The target was eukaryotic translation initiation factor 5 from Marseillevirus, or possibly one domain of it. The binding site consisted mostly of loops: a stretch of charged and aromatic residues near the N-terminus, and two segments rich in cysteine and glycine further along the chain.

Target sequence: MYVTRATPKIVAIDLDCGEDPFYRYKTRQLKIIDNGNARTFFENIKDVSKDLNILPSFLPKFLAIELGTSSGFEKGRNLWYIAGSHSTNSIHEKLSVFIRGFVLCKTCGQPELSYEAKRGKVLMSCRGCGETTYQNEHEKFCKFMVKELR

Starting minibinder, 88 residues: GEEEKKEILEKPEKYFPGEKSLEEVLSEENLKEAAKSPKYAESFARYAGTMQVLQERLKNPKLSSEEIKKAYNKAKEKAYKAVEKVLQ

All structures and binding outcomes described here were computed, not measured. Each candidate was made from, and compared with, the best design up to that point, called the template.

## Candidate 1: p.Val53Gln

Val53, in binder helix 4, only grazed the target's Arg127 and Gly128. Glutamine was predicted to weaken binding greatly. The complex could not be modelled reliably, so it is only an inference that a longer, polar side chain suited this spot poorly.

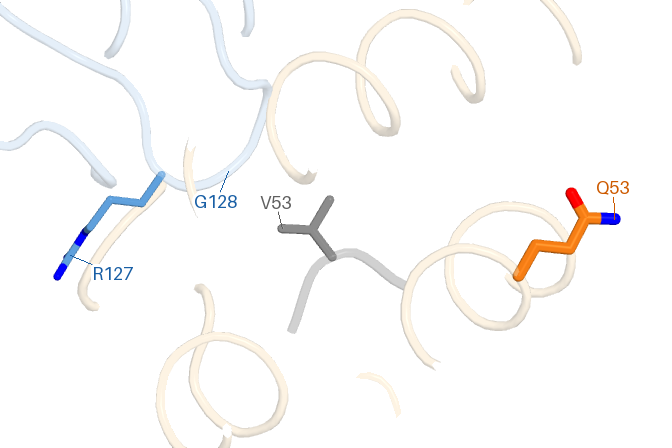
The p.Val53Gln variant overlaid on the template's pose near target Arg127 and Gly128, with the old side chain gray, the new one orange and target residues blue. Dashes in these pictures mark polar contacts in a single prediction; the description keeps to bonds found in a majority of the models.

## Candidate 2: p.Asn30Phe

In binder helix 3, Asn30 lay against the target's Phe22. Predicted binding was essentially unchanged with phenylalanine, and the template stayed. The new ring met the same partner, so an aromatic pairing apparently offered nothing extra here.

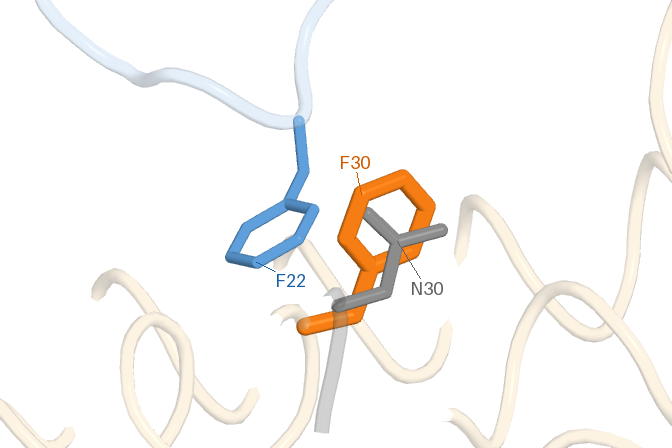
Binder mutation p.Asn30Phe beside target Phe22.

## Candidate 3: p.Val53His

Histidine replaced the binder valine that brushed target Arg127 and Gly128. Predicted affinity decreased. His53 pressed on both residues and hydrogen-bonded to the Arg127 backbone, but binder Tyr47 lost target Phe22 and binder Ile68 lost target Cys129. Accommodating the polar ring may have cost more than the new bond returned.

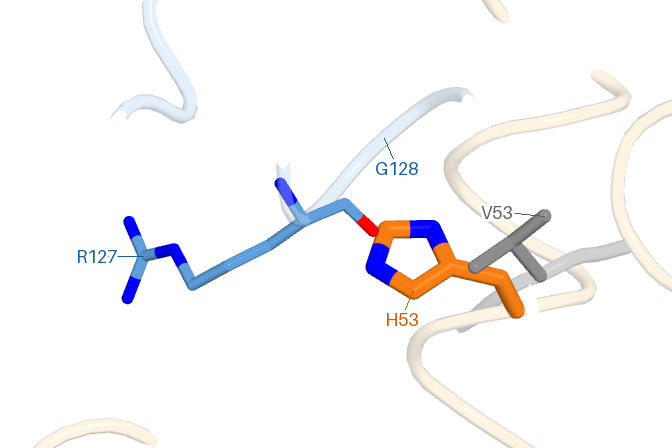
Binder mutation p.Val53His with target Arg127 and Gly128.

## Candidate 4: p.Tyr72Met

Tyr72, in binder helix 5, rested on the target's Cys108 and Cys129 and hydrogen-bonded to its Gln110. Methionine brought no clear predicted gain or loss and was not kept. It had no lasting target contact, although binder Thr50 now leaned on Gln110, perhaps compensating.

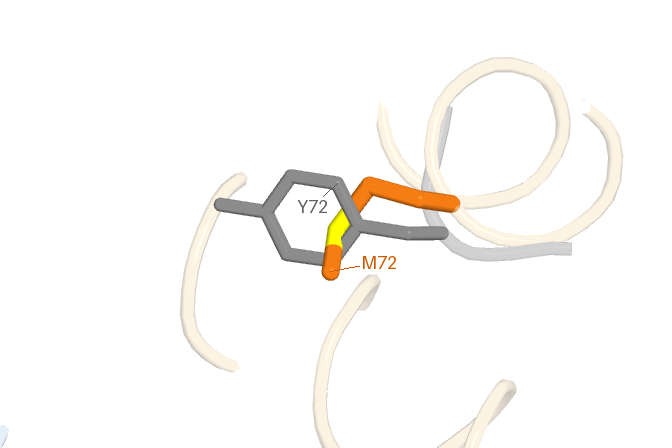
Binder mutation p.Tyr72Met, with the old binder overlaid on the new pose and no target residue near enough to draw.

## Candidate 5: p.Arg57Lys

The binder's Arg57, in helix 4, lay against target Arg127 and hydrogen-bonded to its backbone, bringing two positive charges together. With lysine, predicted affinity stayed about level, so arginine remained. Lys57 kept only the hydrogen bond; lost packing and reduced repulsion may have cancelled out.

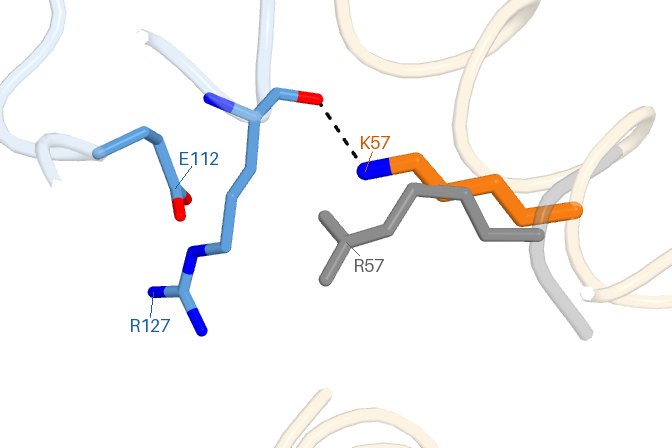
Binder mutation p.Arg57Lys near target Glu112 and Arg127.

## Candidate 6: p.Ser65Phe

Ser65, in binder helix 5, made only glancing contact with target Gly130. Phenylalanine was predicted to strengthen binding, and this candidate became the template. The ring spread across the target's Ser125, Cys126, Arg127 and Gly130. A flat ring can cover backbone that serine cannot reach, which may have helped here, although the binder's pose also shifted and could have contributed.

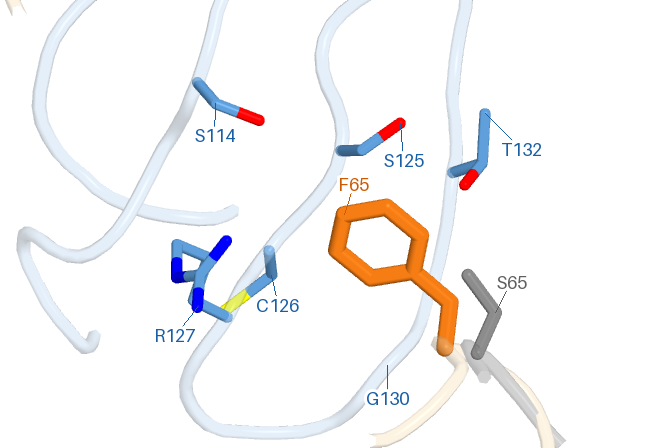
Binder mutation p.Ser65Phe among target residues including Ser125, Cys126, Arg127 and Gly130.

## Candidate 7: p.Pro12Met/p.Tyr80Leu

Neither Pro12 in binder helix 1 nor Tyr80 in helix 5 touched the target consistently. Replacing both gave a large predicted gain, and the pair was carried forward.

The new residues had no lasting target contact either. Elsewhere, binder Lys11 gained a salt bridge to target Glu112 and binder Thr50 a hydrogen bond to target Tyr25, while binder Phe16 and Lys39 lost contacts. Proline lacks the backbone NH that helices use for hydrogen bonding, so its removal may have let helix 1 settle differently, but neither mutation was tested alone.

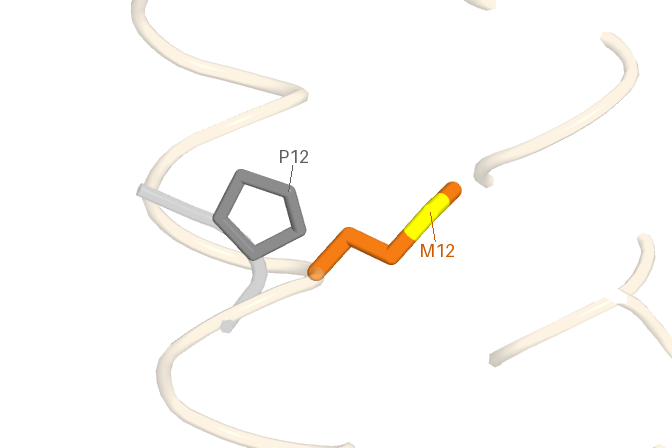
Binder mutation p.Pro12Met, with no target residue close enough to show.

## Candidate 8: p.Phe44Leu

Phe44, in binder helix 4, was among the side chains surrounding target Phe22. The leucine version was predicted to bind about as tightly and was not adopted. Leu44 still reached Phe22, suggesting that a nonpolar side chain sufficed without being aromatic.

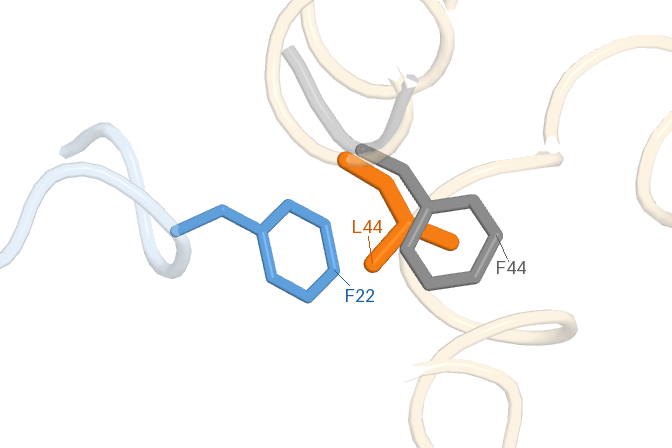
Binder mutation p.Phe44Leu next to target Phe22.

## Candidate 9: p.Pro17Gly

Pro17, in the loop after binder helix 1, skimmed the target's Arg24. Predicted binding was improved by glycine, which joined the template.

Gly17 itself made no persistent contact. However, binder Tyr15 gained packing on target Lys26 and a hydrogen bond to its backbone, and binder Phe16 settled on Arg24, while the bond from binder Thr50 to target Tyr25 disappeared. A more flexible loop plausibly let the neighbouring rings fit the target better.

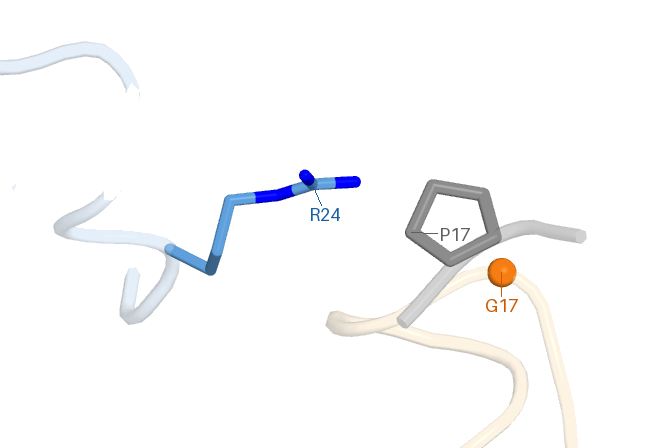
Binder mutation p.Pro17Gly near target Arg24.

## Candidate 10: p.Tyr15Arg/p.Arg46Met

Binder Tyr15 lay along target Arg24, Tyr25 and Lys26, bonding to the Lys26 backbone. Binder Arg46 touched target Cys108 and hydrogen-bonded to its backbone. The double mutant was predicted to bind far more weakly.

Arg15 stayed on Arg24 and Tyr25 and formed a salt bridge with target Glu112, but lost Lys26. Met46 scarcely reached the target. Losing both original hydrogen bonds was a likely cause, though the blame could not be divided.

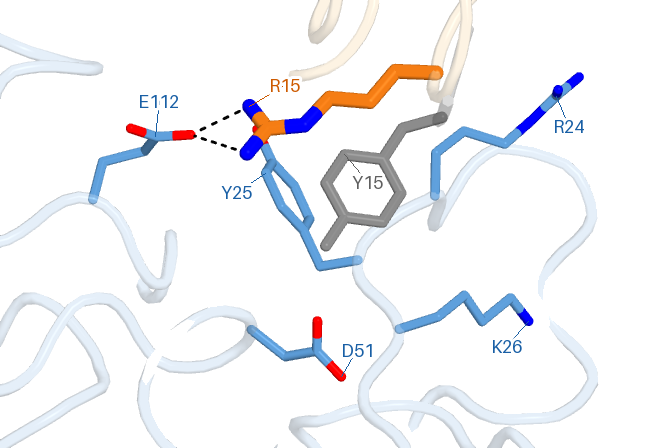
Binder mutation p.Tyr15Arg with target Arg24, Tyr25, Lys26, Asp51 and Glu112.

## Candidate 11: p.Asn30Ile/p.Ser43Val

Binder Asn30 touched target Phe22, while Ser43 in binder helix 4 hydrogen-bonded to target Asp20. Predicted affinity decreased sharply when both were replaced. Ile30 kept the Phe22 contact, and Val43 sat against the target's Asp20, Phe22 and Tyr23. Covering a carboxylate while removing its hydrogen-bond partner is usually costly, which made valine the likelier culprit, although it was not tested alone.

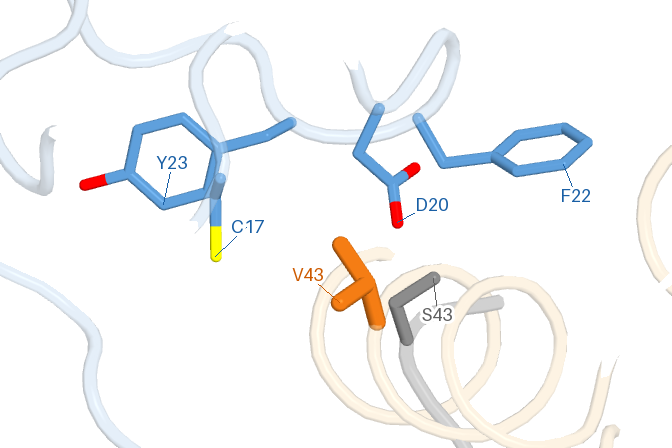
Binder mutation p.Ser43Val with target Cys17, Asp20, Phe22 and Tyr23.

## Candidate 12: p.Tyr40Leu/p.Val53Leu

In binder helix 4, Tyr40 rested on target Pro21 and Val53 on target Gly128. Leucine at both positions produced a large predicted loss. Both contacts survived, and Leu40 also reached target Phe22, while binder Tyr72 moved from target Cys108 to Gly128. These contacts did not readily explain the size of the loss, though the single mutations at position 53 had also fared poorly.

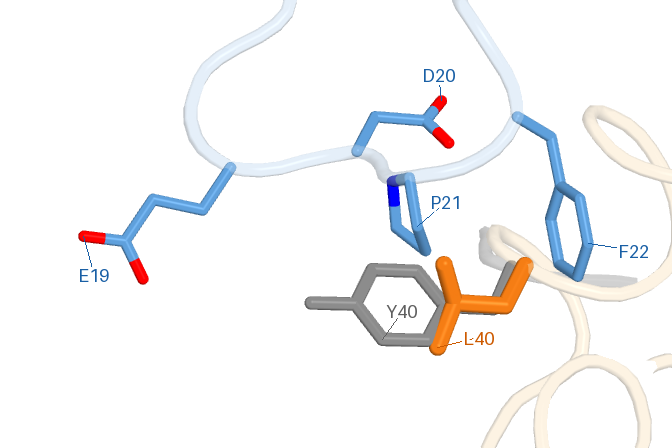
Binder mutation p.Tyr40Leu beside target Glu19, Asp20, Pro21 and Phe22.

## Candidate 13: p.Phe65Tyr

Binder Phe65 covered the target's Ser125, Cys126, Arg127 and Gly130. Adding a hydroxyl left predicted binding about the same, and phenylalanine stayed. Tyr65 covered the same residues, so the two rings appeared interchangeable.

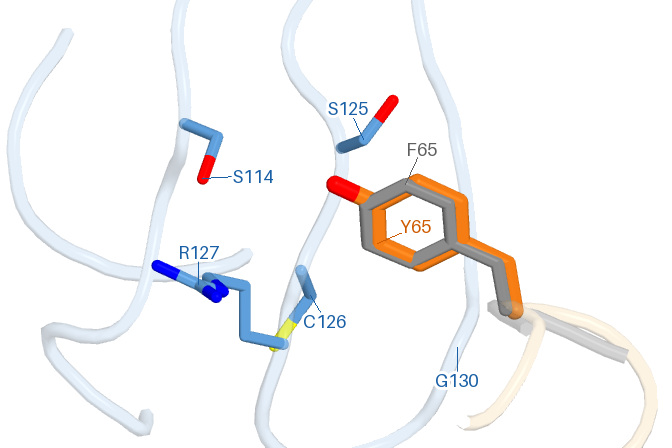
Binder mutation p.Phe65Tyr with target Ser114, Ser125, Cys126, Arg127 and Gly130.

## Candidate 14: p.Thr50Ala/p.Phe65Asn

Binder Thr50 touched target Tyr25 and Gln110, hydrogen-bonding to the latter, and binder Phe65 covered the patch around target Cys126. Predicted affinity hardly moved, and the template was retained.

Ala50 made only faint contact, and Asn65 kept just target Gly130. A new hydrogen bond from binder Tyr47 to target Arg24 may have compensated, but the contacts did not fully account for this tolerance. The ring at position 65 was evidently dispensable in this combination.

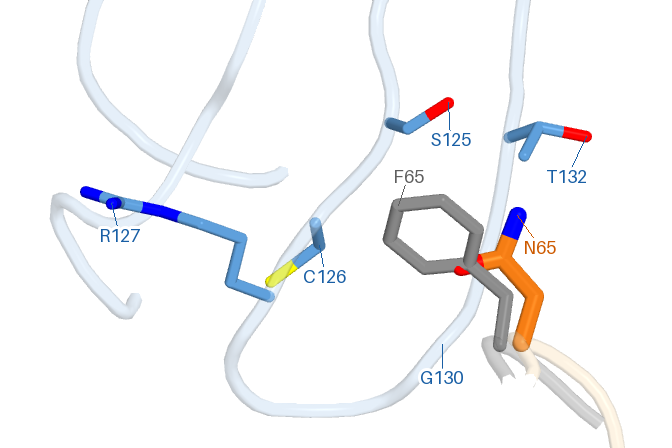
Binder mutation p.Phe65Asn with target Ser125, Cys126, Arg127, Gly130 and Thr132.

## Candidate 15: p.Tyr15Phe

This mutation removed only the hydroxyl of binder Tyr15, the residue lying along target Arg24, Tyr25 and Lys26 and bonded to the Lys26 backbone. It was predicted to weaken binding severely.

Phe15 retained only Tyr25. Binder Phe16 also came off Arg24 and Tyr25, and binder Arg46 lost its bond to target Cys108. The hydroxyl probably acted as an anchor, since a directional hydrogen bond can hold a ring and its neighbours in position.

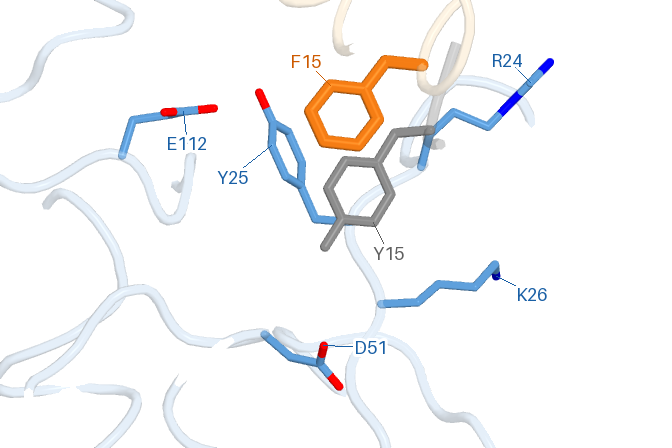
Binder mutation p.Tyr15Phe with target Arg24, Tyr25, Lys26, Asp51 and Glu112.

## Candidate 16: p.Lys14Gln/p.Phe65Thr

Lys14, in binder helix 1, formed a salt bridge with target Asp51 while lying near the like charge of target Arg28. Binder Phe65 sat over target Cys126 and its neighbours. Predicted binding was reduced by the pair of mutations.

Gln14 lost the salt bridge, Thr65 touched only target Gly130, and binder Tyr15 traded target Lys26 for Glu112. Since candidate 14 had tolerated losing the ring, the lysine may have mattered more, but this was not isolated.

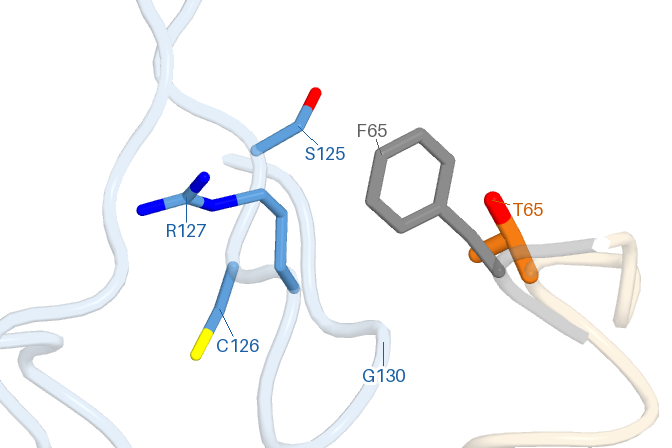
Binder mutation p.Phe65Thr near target Ser125, Cys126, Arg127 and Gly130.

## Candidate 17: p.Tyr72Phe

In this template, binder Tyr72 lay on target Cys108 and Cys129 without its earlier hydrogen bond. The phenylalanine variant was predicted to bind more weakly. Phe72 kept both cysteine contacts, yet binder Tyr15 lost target Lys26 and binder Phe16 lost target Arg24. The local contacts offered no explanation, particularly as methionine had been tolerated in the starting design.

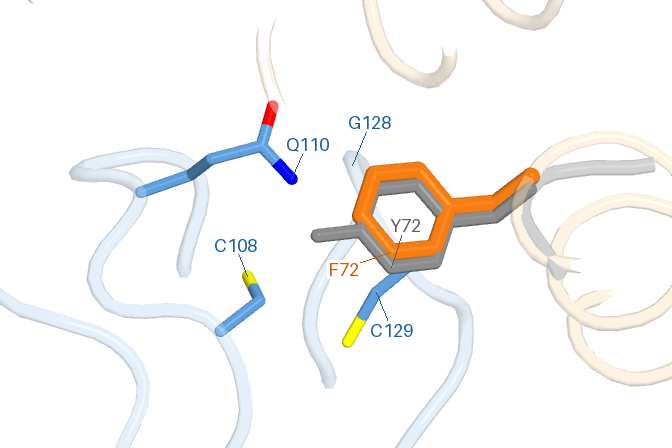
Binder mutation p.Tyr72Phe with target Cys108, Gln110, Gly128 and Cys129.

## Candidate 18: p.Val53Ser/p.Ile68Tyr

Binder Val53 met target Gly128, and Ile68 in binder helix 5 fitted against the target's Arg127, Cys129 and Gly130. A large predicted loss followed their replacement. Ser53 hydrogen-bonded to the Gly128 backbone, but Tyr68 merely brushed that glycine, and binder Tyr72 left target Cys108. The loop seemed to prefer compact nonpolar partners, though either mutation could have dominated.

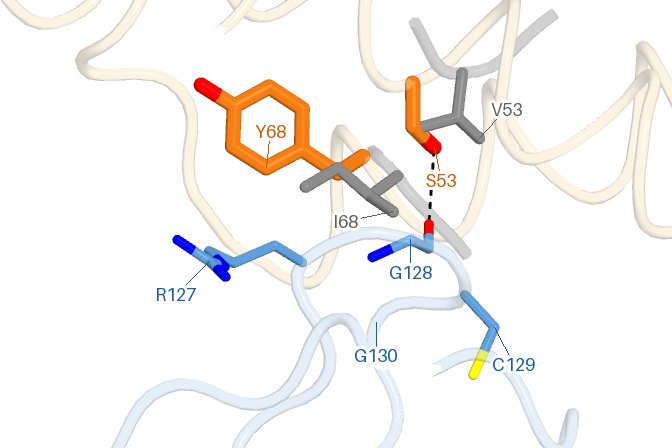
Binder mutations p.Val53Ser/p.Ile68Tyr with target Arg127, Gly128, Cys129 and Gly130.

## Candidate 19: p.Ile68Phe/p.Lys69Met

Binder Ile68 sat on target Arg127, Cys129 and Gly130, while its neighbour Lys69 touched Gly130 and formed a salt bridge with target Glu131. Predicted affinity decreased steeply for the double mutant. Phe68 found no stable contact, and Met69 touched Cys129 but had no charge to offer Glu131. Lost packing, the lost salt bridge or both probably accounted for the result.

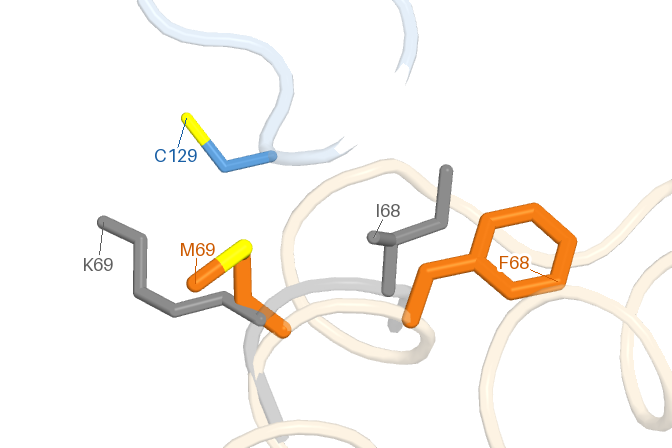
Binder mutations p.Ile68Phe/p.Lys69Met near target Cys129, with the old binder overlaid on the new pose.

## The final design and what the predictions favored

Candidate 9 was the best design overall. It carried p.Pro12Met/p.Pro17Gly/p.Ser65Phe/p.Tyr80Leu, had a confidently modelled interface, and was predicted to bind far more tightly than the start.

Final sequence: GEEEKKEILEKMEKYFGGEKSLEEVLSEENLKEAAKSPKYAESFARYAGTMQVLQERLKNPKLSFEEIKKAYNKAKEKALKAVEKVLQ

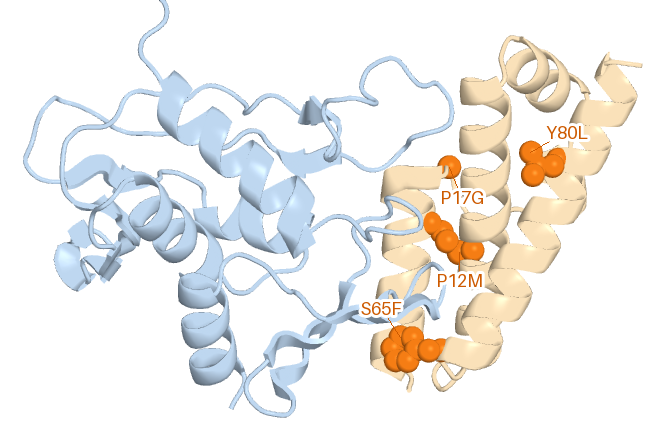
The final complex, with the target pale blue, the binder pale orange and side chains that differ from the start as orange spheres.

Along the target's Arg24 to Lys26, the predictions favored tyrosine at binder position 15, hydroxyl included, with Phe16 beside it and glycine over proline at 17. Binder Lys11 and Lys14 supplied positive partners for target Glu112 and Asp51. Binder Met12 and Leu80 were favored as a pair, apparently acting indirectly.

Around target Phe22, the binder tolerated phenylalanine at 30 and leucine at 44. Binder Ser43 and Arg46 provided hydrogen bonds to target Asp20 and the Cys108 backbone, and binder Tyr40 covered target Pro21. These looked worth keeping, although the evidence came only from double mutants.

At the target's Ser125 to Glu131, the predictions favored a compact valine at binder position 53 and, on evidence from double mutants, isoleucine at 68 and lysine at 69. An aromatic ring at 65 was useful but not always necessary, and tyrosine was preferred to phenylalanine at 72. The predictions argued against bulkier or polar residues at 53, rings at 68, and trading the hydrogen bonds at 15, 43 and 46 for nonpolar contact.